The chemical problem at this site is how to hold a surface with little grease on it. The target, a MerR family DNA-binding transcriptional regulator from Pseudonocardiaceae (possibly just one domain of it), presents short strands, loops and bits of helix where a few hydrophobic side chains lie among polar and charged ones. Our binder is a nanobody, numbered sequentially along its chain rather than by an antibody scheme. The structures and binding effects that follow may be plausible, but all are computed and none is measured.

The target sequence: MTSTELMTVGELSRRTGVPIKTLRQYTDWGMVYTVGRSATNYRLFDTDALWCVHLIGQLRGLGLTVAEIRELAGAGAPVAPRLAELLRVSRARLDQRIAELRRTLRRIDEFEAAHHAELTGRDDACWAGDPRCAANG

The starting nanobody: QVQLQESGGGLVQPGGSLRLSCAASGSVSSIYANGWYRQAPGKQRELVAAITMKGSTYYADSVKGRFTISRDNAKNTVYLQMNSLKPEDTAVYYCTANTRSSDADYWGQGTQVTVSS

Co-folded model of the target and the binder:
Amino acid sequence: MTSTELMTVGELSRRTGVPIKTLRQYTDWGMVYTVGRSATNYRLFDTDALWCVHLIGQLRGLGLTVAEIRELAGAGAPVAPRLAELLRVSRARLDQRIAELRRTLRRIDEFEAAHHAELTGRDDACWAGDPRCAANG
Amino acid sequence: QVQLQESGGGLVQPGGSLRLSCAASGSVSSIYANGWYRQAPGKQRELVAAITMKGSTYYADSVKGRFTISRDNAKNTVYLQMNSLKPEDTAVYYCTANTRSSDADYWGQGTQVTVSS
């Protein structure tokens, strides 16, 4: 049984690139399944575990949280409608983050406009309120 | 919760055959994989065979080609067909079920298999 067809968590980690600690959490949470244990009591995984770990990585890459993926793995309802809803929620979170980043870009524009002389380096201009810049006054 | 009931053990001559059964009851829809382990006196328990709900099977090298694990989904029963038995197969055999819940492995009571002339 401990043949090359089954793997330990260490082998699963090497083949997926996912840290052992993370894989143990996935297993504890029922997101990745075992088929048995070795004589030394290590959990044994088959190739379905590779598929599950890759799918989890894909969904996290689309912005789903681990909690959302865990809910999906444990759902008794049809998976496709729930996944579609979670992707819509992830899109909304991403849209909000894009809006925040765009606001930050506008603030850079405002900063550059307000500090044009300092940024062009003309005549020893002081940076905004640097107390080490002694005023001629 | 899953309950497992083993049967089919006994005394058999070398070269003979025996079929073990493991009936599952309770939350059987949650079972992801079933297994058979064996433990001889003074030895570590070892996984002998495993079967997943998709039907993939795995065997210890010491039994490959001689033992066959199978599952009857209608009866919620797992079988271990043991052919070409050897004295070194003598052990208590345990069936198991792995489920999607909380790492719980479920174990049967064990059934003795003795291979002796």

Each trial alters the parent, meaning the best design so far, and is judged against it.

The first replacement is N98->E in CDR3, where the asparagine only grazes the target's T34, V35 and G36. The variant ranks far worse and has no reliable docked pose. A longer, charged side chain may be hard to accommodate against this uncharged stretch of the target.

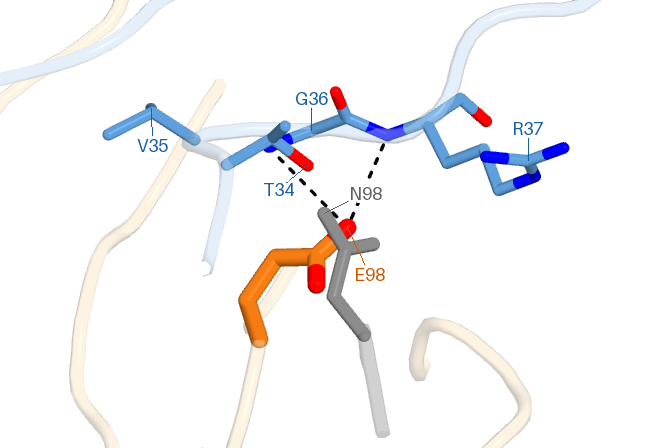
N98->E beside the target's T34, V35, G36 and R37, with the old side chain gray, the new one orange and target residues blue. Dashes in these pictures mark polar contacts in a single prediction; the discussion ignores those that don't recur across predictions.

Next come Y58->W and D103->H together. In CDR2, Y58 rests against the target's E5, L6 and D46 and hydrogen-bonds to D46; in CDR3, D103 forms a salt bridge with the target's R43. Predicted affinity decreases sharply, and the model cannot place the binder with confidence. The larger ring or the lost charge pair could be responsible, but this trial cannot separate them.

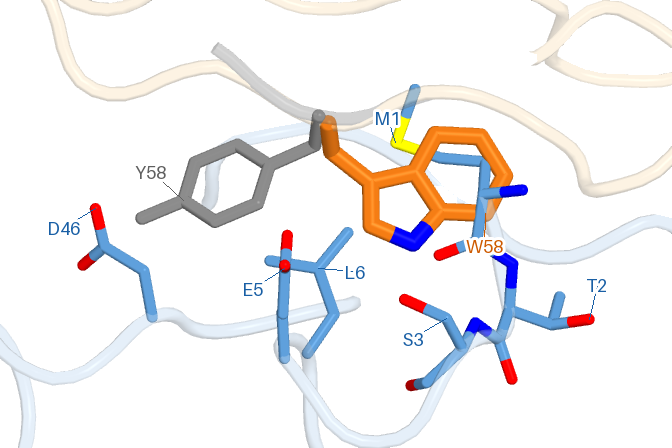
Y58->W near the target's E5, L6 and D46, with the variant laid onto the earlier design's pose.

N98->S shortens the side chain that brushes the target's T34 to G36. This design is expected to be a much weaker binder, again without a dependable pose. Since serine adds neither charge nor bulk, something particular to asparagine's amide may matter, though such light contacts do not explain the size of the loss.

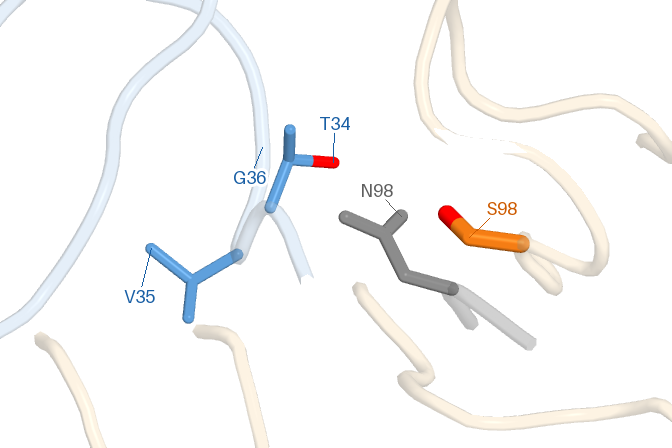
N98->S beside the target's T34, V35 and G36.

R100->F changes a CDR3 arginine that lies against the target's Y33. It ranks far worse, and no convincing complex emerges. Arginine can lay its flat, charged tip on an aromatic ring while staying hydrated, and a rigid phenyl group may be a poor substitute.

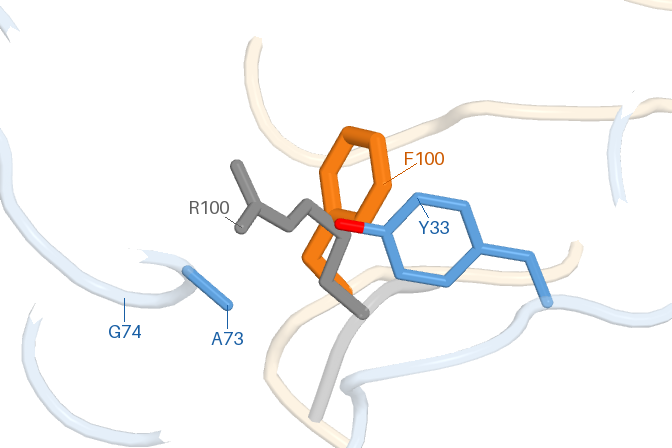
R100->F near the target's Y33, A73 and G74, with the variant laid onto the earlier design's pose.

In CDR2, K54->L replaces a lysine that leans on the target's D48 and pairs with its charge. Predicted affinity decreases steeply and the docking becomes uncertain. Leucine cannot make a salt bridge, which this parent may need in order to hold its position.

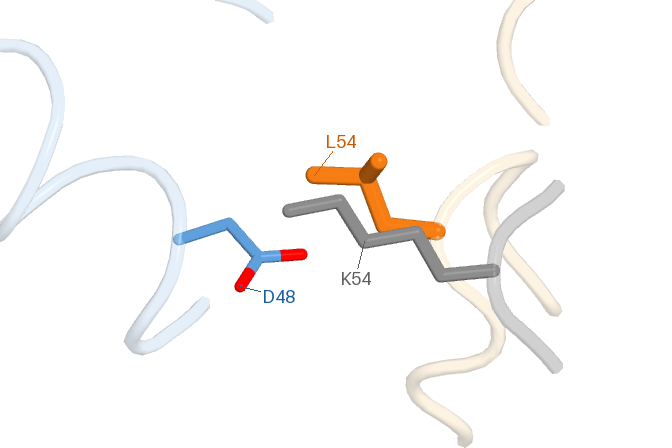
K54->L opposite the target's D48.

A50->I, also in CDR2, enlarges a residue that scarcely reaches the target's V35. The variant ranks better and becomes the parent. I50 now packs against V35, as do the binder's Y32 and N98, although Y58 gives up its hydrogen bond to the target's D46. The branched side chain probably fills a gap and helps bury the valine.

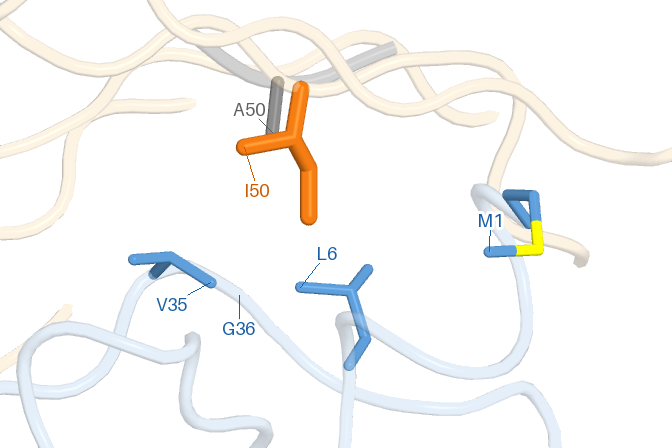
A50->I among the target's M1, L6, V35 and G36.

On this new parent, Y58->R exchanges the ring that covers the target's E5, L6 and D46. The result ranks far worse. R58 keeps only L6 and makes no salt bridge with either acid; new contacts from the binder's Y32 to the target's T34, and from its T52 to the target's V35, do not compensate. The position seems to value a ring more than a complementary charge.

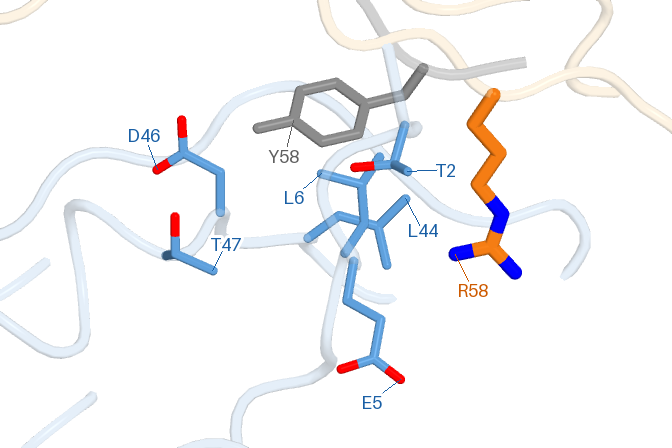
Y58->R near the target's E5, L6 and D46.

N98->W replaces an asparagine that by now hydrogen-bonds to the target's T34 and touches V35. We expect a weaker binder here. The tryptophan lies against the target's V35 and G36 but loses the bond to T34. Taken with glutamate and serine, this suggests that the amide's reach and bonding geometry count for more than added surface.

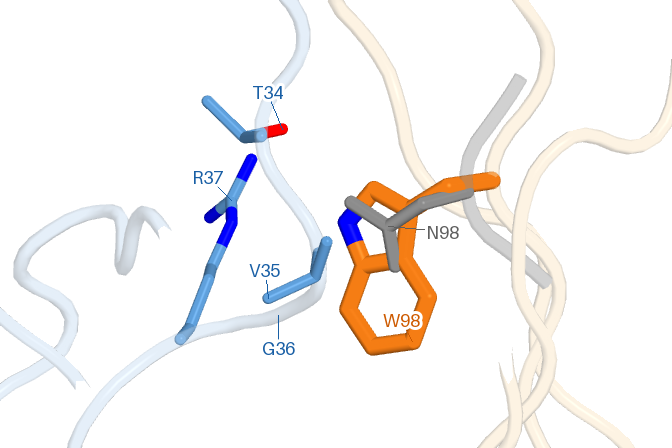
N98->W against the target's T34, V35 and G36.

D103->G removes an aspartate that has no stable target contact in the current parent, its earlier salt bridge notwithstanding. Predicted affinity increases, so the glycine is carried forward with I50. G103 sits lightly by the target's T27, T34 and R43, and the binder's N98 gains packing against T34. Shedding an unpaired charge and freeing the backbone may let CDR3 settle closer.

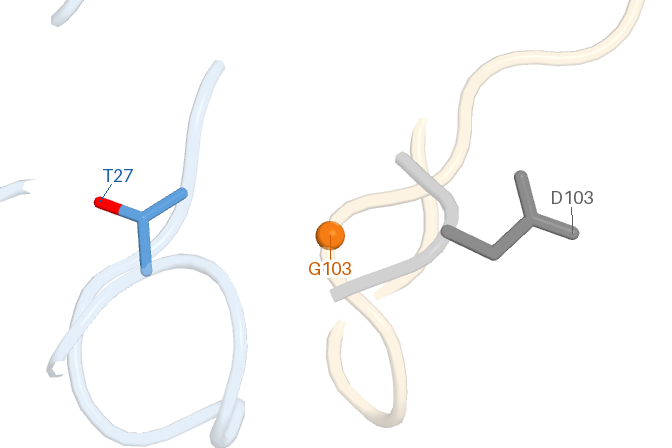
D103->G near the target's T27, with the old binder laid onto the new pose.

Y58->S strips away the ring that spans the target's E5, L6 and D46. It ranks worse. Serine retains just the L6 contact, so a hydroxyl alone appears insufficient without the broad hydrophobic face beneath it.

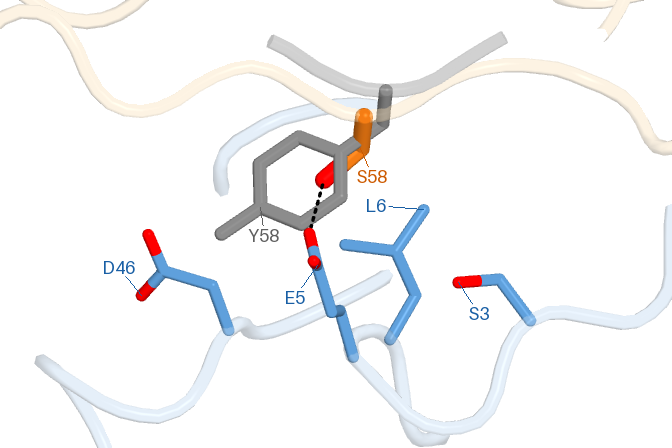
Y58->S near the target's E5, L6 and D46.

In CDR1, Y32->L alters a tyrosine that packs against the target's Y33 and V35 and hydrogen-bonds to D48. Predicted affinity decreases. Leucine keeps only Y33, and the binder's N98 loses its packing on the target's T34, while Y58 recovers its bond to the target's D46. Tyrosine probably suits this spot because it serves hydrophobic and polar partners at once.

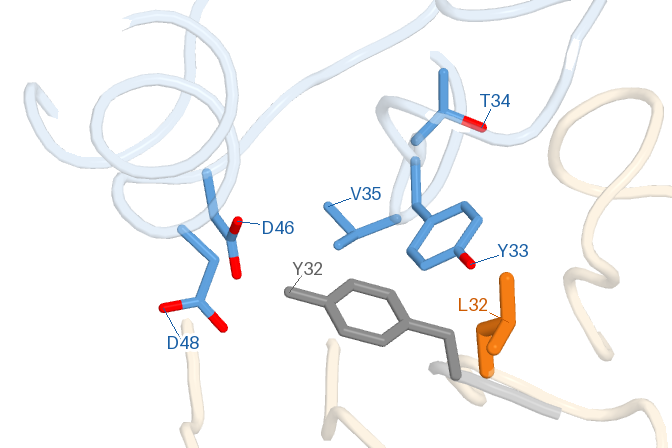
Y32->L near the target's Y33, V35 and D48.

K54->L is now tried on the parent carrying I50 and G103, where the lysine still forms its salt bridge with the target's D48. This time the ranking is essentially unchanged, and the parent stays. L54 hardly meets D48; the binder's Y58 regains its bond to the target's D46, and N98 loses packing on the target's T34. Perhaps a better-seated interface depends less on one exposed ion pair, so the same replacement can cost very different amounts in different parents.

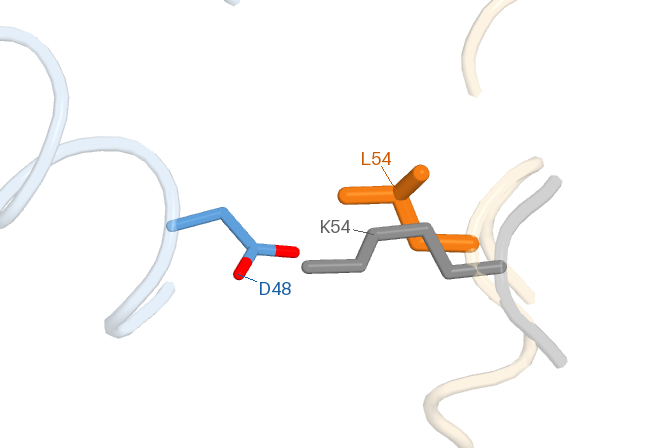
K54->L opposite the target's D48, in the parent carrying I50 and G103.

Y58->F and S102->G arrive together. The tyrosine contacts the target's E5, L6 and D46, while the CDR3 serine just skims the target's T27 and D28. The pair is expected to give a stronger binder, and both replacements enter the parent. F58 packs only against L6, and G102 lightly approaches the target's T27, D28, G30 and R43. Nearby, the binder's S56 meets the target's T4, and its T57 forms backbone-to-backbone hydrogen bonds with the target's T2 and T4. That strand-like pairing could explain the gain, but neither replacement can be credited alone.

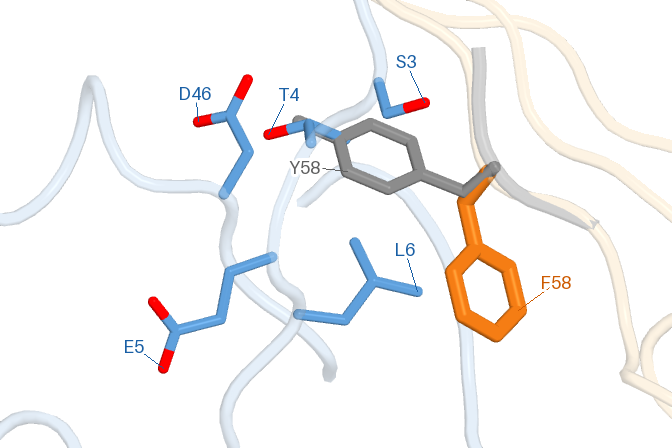
Y58->F near the target's T4, E5, L6 and D46.

I50->V trims one carbon from the side chain against the target's V35. The variant ranks worse. Valine still touches V35, but the binder's Q44, R45 and S56 lose their respective contacts with the target's A39, N41 and T4. As with alanine, a shorter side chain may fill the space less well, here perhaps shifting the whole binder.

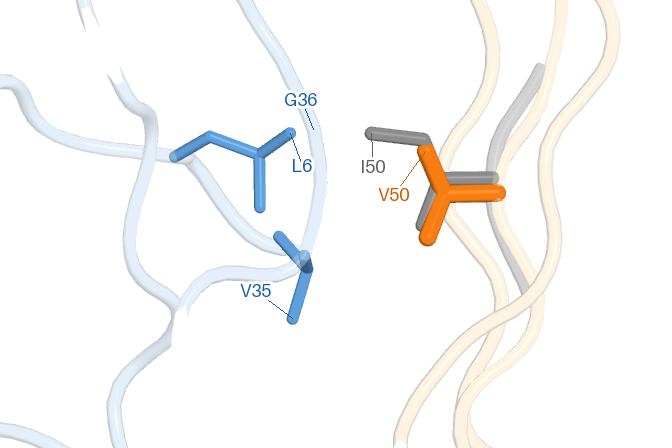
I50->V near the target's L6, V35 and G36.

G103->H puts a ring where glycine makes only glancing contact with the target's T27, T34 and R43. Predicted affinity decreases. The histidine does pack against the target's D28 and hydrogen-bond to its backbone, but the binder's Q44 loses the target's A39. Since glycine outranks both aspartate and histidine, room or backbone freedom may be worth more here than a new bond.

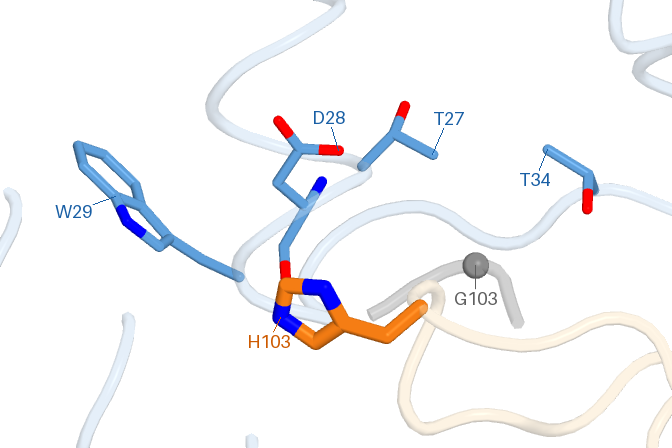
G103->H near the target's T27, D28, W29 and T34.

The best design overall carries A50->I, Y58->F, S102->G and D103->G. It ranks far better than the start, and its predicted interface is moderately confident.

Its sequence: QVQLQESGGGLVQPGGSLRLSCAASGSVSSIYANGWYRQAPGKQRELVAIITMKGSTFYADSVKGRFTISRDNAKNTVYLQMNSLKPEDTAVYYCTANTRSGGADYWGQGTQVTVSS

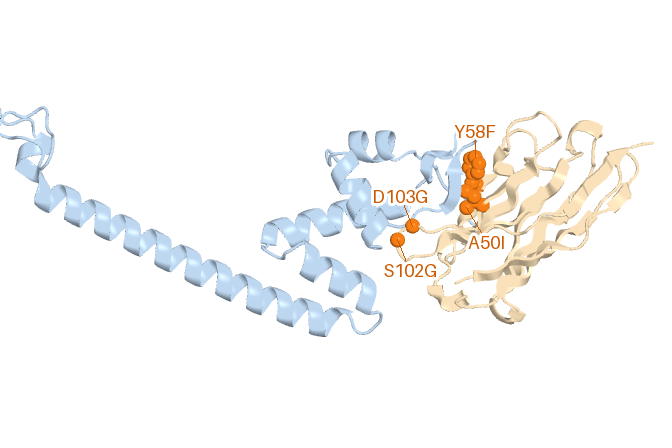
The whole final complex, with the target pale blue, the binder pale orange and side chains that differ from the start as orange spheres.

The predictions favor a binder that encloses the target's V35, using isoleucine at 50 supported by Y32, A33 and N98. They favor tyrosine at 32 to reach the target's Y33 and D48, asparagine at 98 to bond with its T34, and arginine at 100 against its Y33. At 58 they prefer a six-membered aromatic ring over the target's L6, beside the backbone pairing between binder T57 and the target's N-terminus. Glycine is favored at 103 and also appears at 102, though that one is tested only alongside F58.

Polar contacts complete the modelled interface: binder Y37 and D105 hold the target's R37, and binder R45 bonds to its N41, none of them tested by replacement. Lysine at 54 is worth keeping opposite the target's D48, although its importance depends on the parent. The changes to avoid, on these predictions, are shrinking 50, removing the ring at 32 or 58, trading the amide at 98 for an acid, a serine or a large ring, putting phenylalanine at 100, and crowding 103.